The surface this binder covers is a hydrophobic groove between helices, edged with acidic side chains. It belongs to a tail assembly chaperone from an unclassified Amycolatopsis, and the sequence here may be a single domain of that protein.

Target sequence: MAVKTFKVAARRAGSSKKKADVPFKLTGDSTIYHINGETSGDALAVLSAEFAQAEDAKDNVKLTSAFLEMLQAMFTEDTYRALTAKIRTGKLAIDELTPVIEWAVEELSGRPTTSQSA

Starting design, a 93-residue minibinder: SLREIGLRFQIIFHAAQVRRGRRRRSRASDRLYRRAVRRYMRSSGDEEDAARRLAEALSPEDIEALEELLERYGEEDPEFREYAELILRAARQ

Predicted complex (target, then binder):
């Protein structure tokens, strides 16, 4: 049986175009954190479905996994590591990230601009 | 809590889809949005406070998306209608 090959664009890793990461700060923290500007809308859609599935299953392990994947997808690697380290050591509560996450979803879901998507 | 974070993520993400779409997105996507709103509001011990907190997190464009879904689905989904009206009332305050 022959293996079918489908054409895909190389616009992820091989694309020369890169959307800028978006900086932010937390009160009382000198670190500059960044939203990952290259997070795709497809990635957010997958995360939304994973949260919904975890809720349907009433499965806290799946909720935790979806949360960590969300942080890893929406933030730069350095920001993901720094934030999870603070959560792990009790220096940041998960609920304190709520407004950051909400803001980041808005930023990454696409600002309504005419020219950016095509 | 993680549950609340996940539900608010879903609401904001699906609201953004309404803003980007031409009002032709699937009924399945709209159903997931309405389900997230119902679950968020059900999990609250104080629905008016929950509505206010969510309304403060939503952009004006997200509010427009909620208004559109209320008009489209309010008759067929009375629980969603009730919760959407609470959220919209909080947004006008």
């Amino acid at each position: 049986m022959a293996v079918k090959t489908f054409k895909v664009a190389a616009r992820r890793a091989g694309s020369s175009k890169k959307k800028a990461d978006v900086p932010f700060k937390l009160t009382g923290d000198s670190t500059i954190y960044h939203i990952n500007g290259e997070t795709s809308g497809d990635a957010l859609a997958v995360l939304s479905a994973e949260f919904a599935q975890a809720e349907d299953a009433k499965d806290n392990v799946k909720l935790t996994s979806a949360f960590l994947e969300m942080l890893q997808a929406m933030f730069t690697e350095d920001t993901y590591r720094a934030l999870t380290a603070k959560i792990r050591t009790g220096k940041l509560a998960i609920d304190e990230l709520t407004p950051v996450i909400e803001w980041a979803v808005e930023e990454l879901s696409g600002r309504p601009t005419t020219s950016q998507s095509a | 809590s993680l549950r609340e974070i996940g539900l608010r993520f879903q609401i904001i993400f699906h609201a953004a889809q309404v803003r980007r779409g031409r009002r032709r997105r699937s009924r399945a996507s709209d159903r997931l949005y309405r389900r997230a709103v119902r679950r968020y509001m059900r999990s609250s011990g104080d629905e008016e406070d929950a509505a206010r907190r969510l309304a403060e997190a939503l952009s004006p464009e997200d509010i427009e998306a909620l208004e559109e879904l209320l008009e489209r689905y309010g008759e067929e989904d009375p629980e969603f209608r009730e919760y959407a009206e609470l959220i919209l009332r909080a947004a006008r305050q």

Every structure is a prediction, and every change in binding reflects how a model scores the interface, so nothing here is measured.

The binder lays its first helix along the groove, and its second helix reaches the acidic rim. Each candidate is compared with the parent sequence, the best design up to that point. Mutations always refer to binder residues.

What happens with R8Q/R19K, both in the first helix?

Result: A large predicted loss. In the parent, R8 forms a salt bridge with target E102, and R19 forms one with target E106. Glutamine removes a charge, while lysine keeps one on a shorter side chain. The candidate has no reliable bound structure. Weaker pairing with the acidic rim is a plausible cause, but the two mutations cannot be separated.

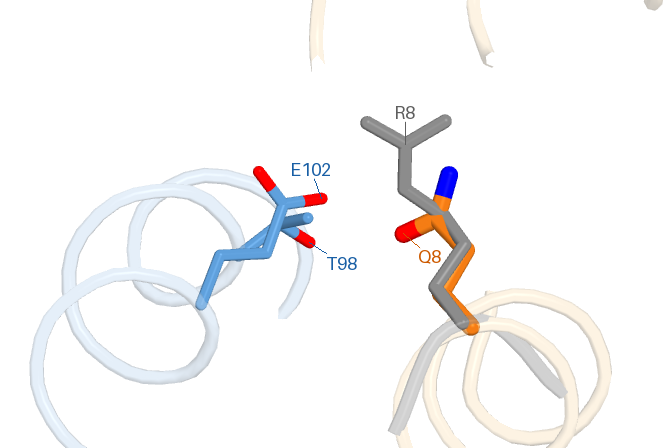
R8Q near target T98 and E102, with the old side chain in gray, the new one in orange and target residues in blue. Here and below, any dashes link polar atoms that lie close in one sampled model; the text goes by what most predictions agree on, which may be fewer bonds.

How does G6Y fare in the same helix?

Result: Predicted affinity decreases. G6 only grazes target F51, and with tyrosine the model cannot place the binder with confidence. The helix probably sits too close to the target here to admit a ring.

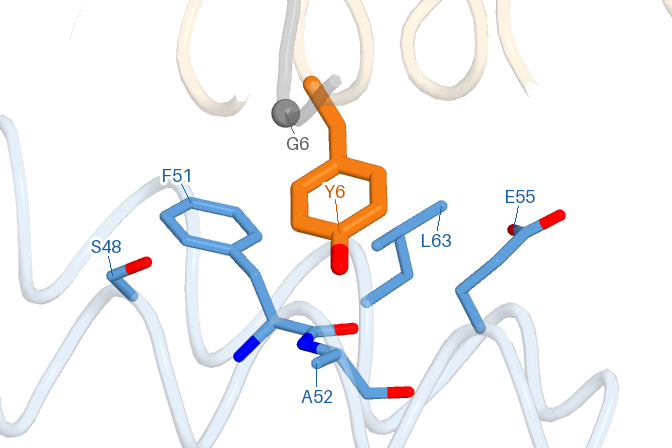
G6Y with target S48, F51, A52, E55 and L63.

What does R3M do near the start of the chain?

Result: It is inferior by the score. R3 lies against target E55 and forms a salt bridge with it. Methionine is long and flexible but uncharged, which may explain the loss, although its own placement is uncertain.

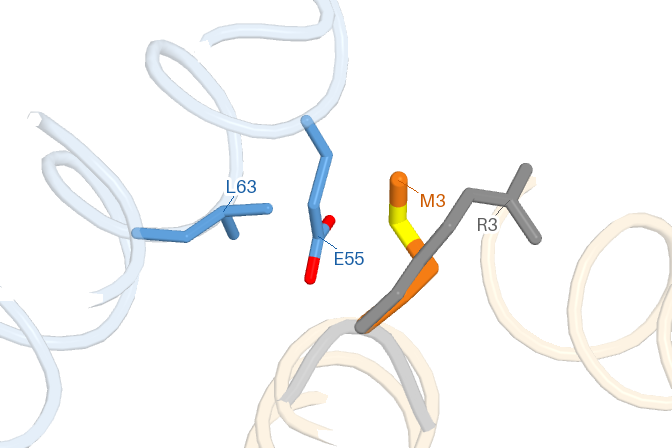
R3M beside target E55 and L63.

And R39H, in the second helix?

Result: A predicted loss. R39 rests on target E55 and pairs with D56. Histidine, shorter and mostly neutral, keeps the E55 contact without the salt bridge, and binder F9 also loses touch with target M74. The missing charge pair is the likeliest reason.

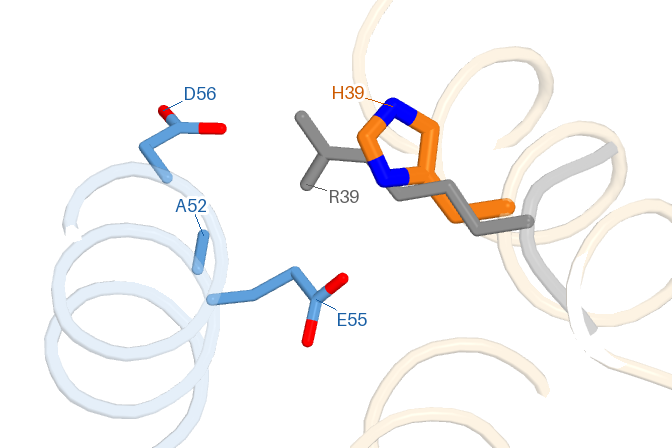
R39H with target A52, E55 and D56.

What follows from I5L, which swaps one isomer for another?

Result: Predicted affinity increases. I5 contacts target F67 and I94. Leucine keeps F67 and, in place of I94, reaches M70, L97, T98 and I101. Branching farther from the backbone seems to suit this hydrophobic pocket, and leucine also favors helices. I5L joins the parent sequence.

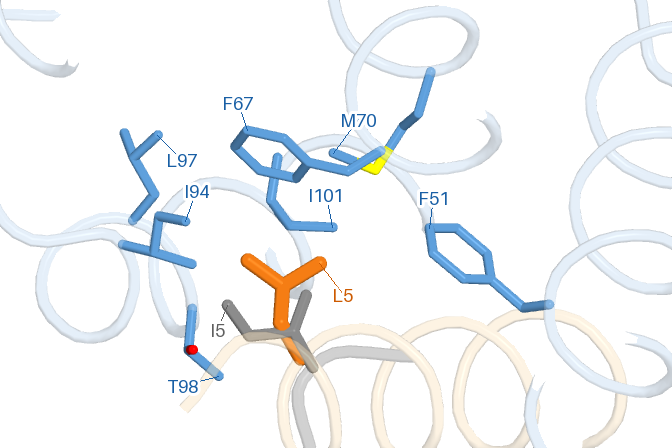
I5L among target F51, F67, M70, I94, L97, T98 and I101.

How about V18Y, farther along the first helix?

Result: This candidate is superior by the score. Neither valine nor tyrosine makes lasting contact with the target, and the hydrogen bond from binder H14 to target S48 disappears. The contacts do not explain the gain. V18Y is carried forward.

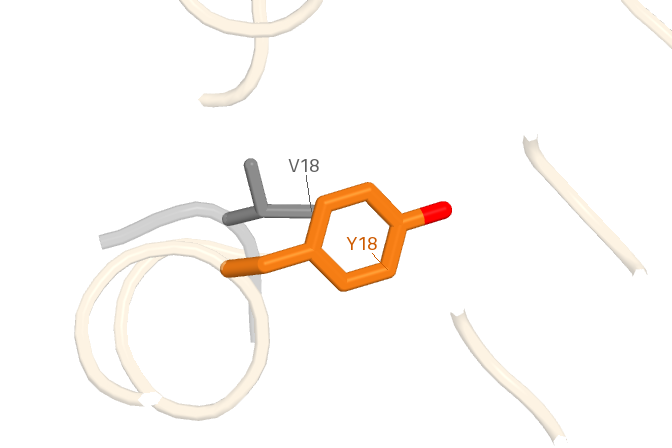
V18Y, with no target residue close enough to be drawn.

What comes of L5K/F13E?

Result: Predicted affinity decreases sharply. L5 sits in the pocket around target F67 and M70, while F13 covers L44, A45 and S48. No dependable complex emerges with charges at these positions. Burying a charge costs it its surrounding water, so either mutation could be responsible.

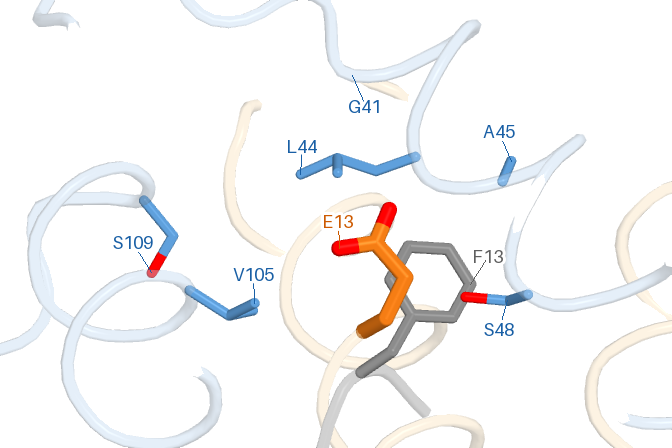
F13E with target G41, L44, A45, S48, V105 and S109.

What is the effect of adding a hydroxyl with F9Y?

Result: The score is essentially unchanged. F9 lies deep in the groove against target L47, S48, F51, M70, M74, I101 and V105. Tyrosine keeps all but M74 and adds a hydrogen bond to the backbone of target L44. That bond may just repay the cost of burying a polar group. The parent retains F9.

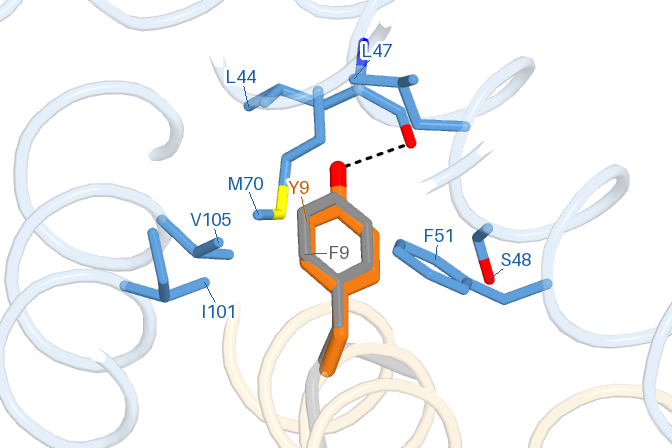
F9Y among target L44, L47, S48, F51, M70, I101 and V105.

Where does R3V leave the design?

Result: It is inferior by the score. In this parent, R3 contacts target L63 and pairs with E55, despite the nearby positive charge of K58. Valine scarcely reaches L63 or E55. Binder L5, F9 and R39 also lose their contacts with target L97, M74 and A52, respectively. Together with R3M, this suggests that the position needs charge as well as length.

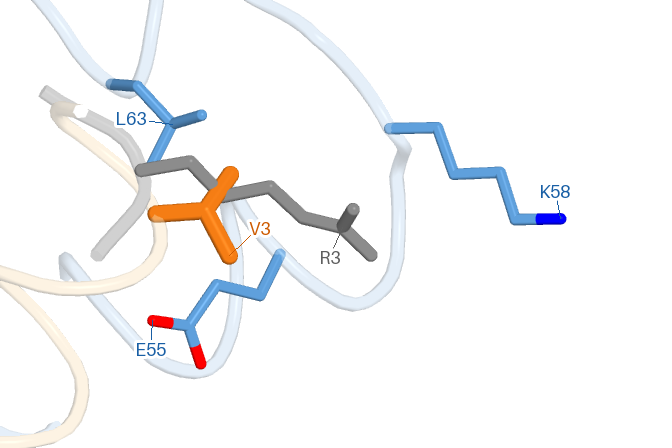
R3V near target E55, K58 and L63.

What does R20L bring?

Result: A predicted loss. R20 only brushes target G110, and leucine settles against it more closely, while binder L5 loses its contact with target L97. These contacts offer no clear explanation, though removing a positive charge near an acidic surface may matter.

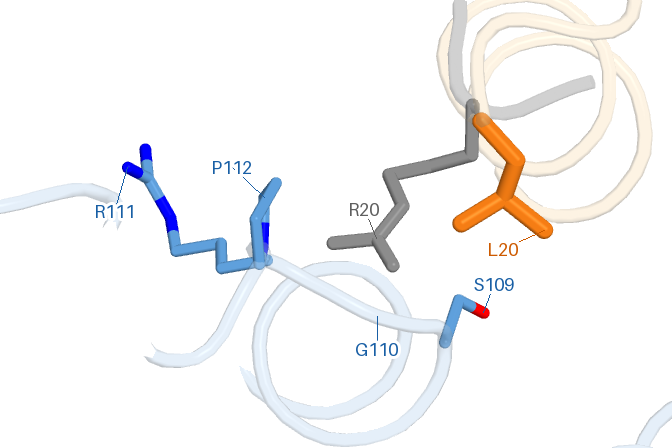
R20L beside target S109, G110, R111 and P112.

How does S1W behave at the amino terminus?

Result: The predicted loss is large. S1 makes a backbone hydrogen bond to target D95. Tryptophan could in principle do the same, yet the binder has no well-defined placement. Its bulk may interfere with the seating of this end of the chain.

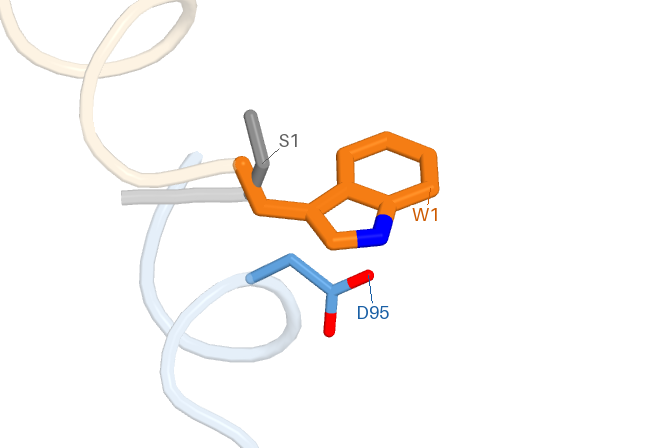
S1W next to target D95.

What about Q17R, in the first helix?

Result: Predicted affinity decreases steeply. Q17 makes only glancing contact with target S109, and the arginine candidate yields no trustworthy complex. So slight a contact does not account for the result, but added positive charge is evidently no general recipe for this acidic target.

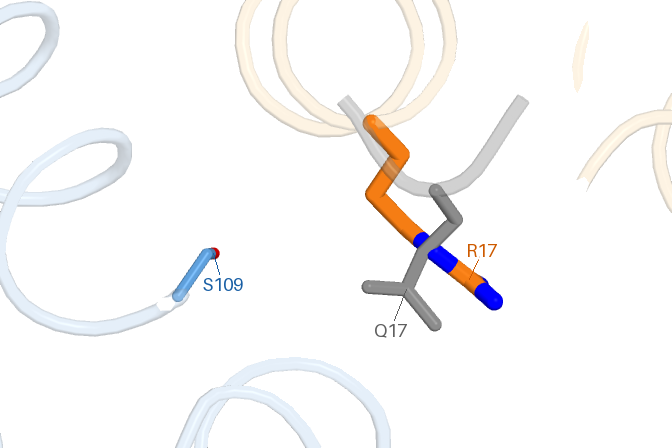
Q17R near target S109.

What happens when F9Y/F13R are made together?

Result: The candidate is far inferior by the score. Both phenylalanines line the groove in the parent, and after the swap the bound arrangement is uncertain. Because F9Y alone is neutral, suspicion falls on F13R, alone or in combination. A charged side chain probably suits the patch at target L44 and A45 poorly.

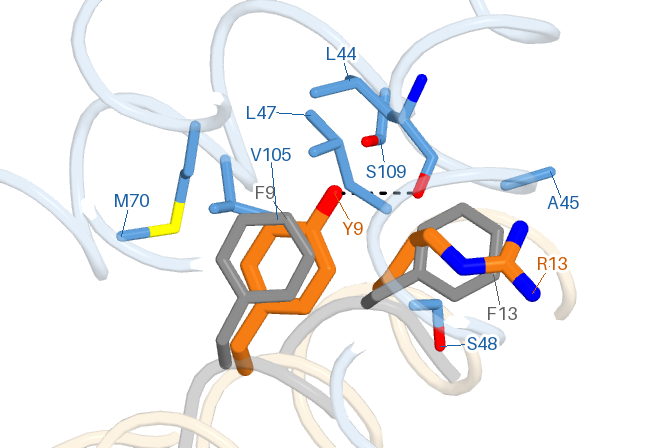
F9Y/F13R with target L44, A45, L47, S48, M70, V105 and S109.

And what of Q10T/F13Y?

Result: A large predicted loss. Q10 lies against target F51 and A52, whereas the shorter threonine only skims S48 and F51. Y13 keeps the contacts of F13 with L44, A45 and S48. Binder L5 and R39 also let go of target L97 and A52, respectively. Thinner packing at position 10 could be the cause, but so could the new hydroxyl at 13.

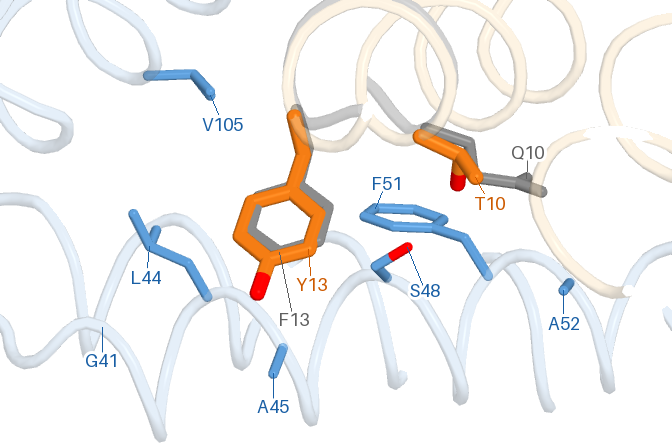
Q10T/F13Y with target G41, L44, A45, S48, F51, A52 and V105.

How does I12V/G45D compare, with mutations in the first helix and a loop?

Result: A predicted gain. I12 touches target E102, V105 and E106, and valine keeps all but E106. Binder position 45 has no lasting target contact as either residue. Meanwhile, binder D62 no longer sits near the like charge of target E106. Relief of that repulsion may help, but neither mutation can take the credit alone. Both enter the parent sequence.

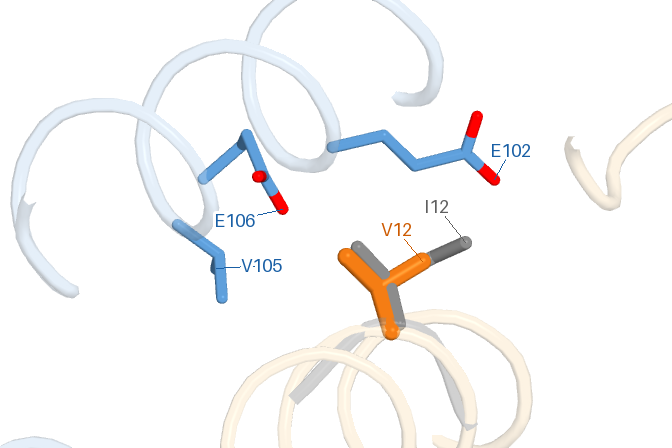
I12V with target E102, V105 and E106.

What does R72E/L86E do in the fourth and fifth helices?

Result: Predicted affinity stays about the same. Neither position engages the target before or after, which probably explains the indifference to added negative charge. The pair is not kept.

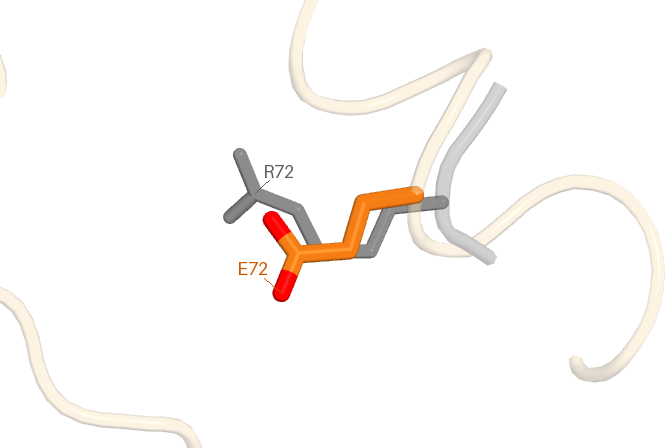
R72E, with no target residue near enough to be drawn.

The best design overall carries I5L/I12V/V18Y/G45D. It is far superior to the start by the score, and its interface is predicted with confidence.

Final sequence: SLRELGLRFQIVFHAAQYRRGRRRRSRASDRLYRRAVRRYMRSSDDEEDAARRLAEALSPEDIEALEELLERYGEEDPEFREYAELILRAARQ

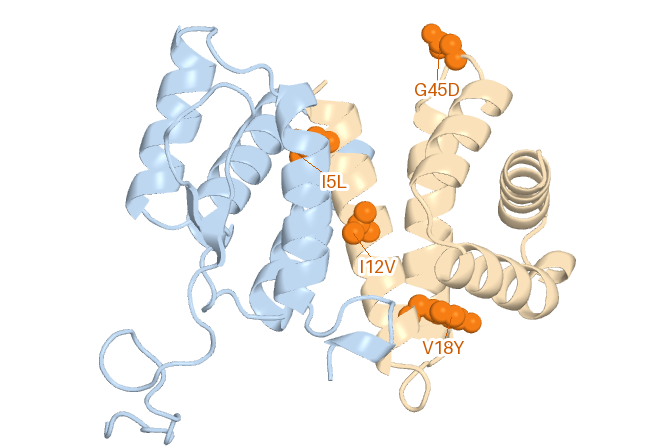
The whole final complex, with the target in pale blue, the binder in pale orange and side chains that differ from the start as orange spheres.

What, then, does this target want? The predictions favor a hydrophobic stripe along the binder's first helix: L2 against target L63, F67 and I94, leucine over isoleucine at 5, an aromatic ring at 9, and phenylalanine at 13. Q10 covers target F51 and A52, and valine suffices at 12. The gains involving Y18 and D45 come without direct contact.

Around that stripe, the predictions favor arginines facing the acidic rim. Binder R3 pairs with target E55, R35 and R39 with D56, R8 with E102, and R19 and, in the final design, R20 with E106. Single mutations support arginine at 3, 20 and 39, while the evidence for 8 and 19 is joint and R35 is untested. The changes to avoid, by these predictions, are bulky rings at 1 and 6, arginine at 17, charges in the hydrophobic stripe, and loss of the rim's salt bridges.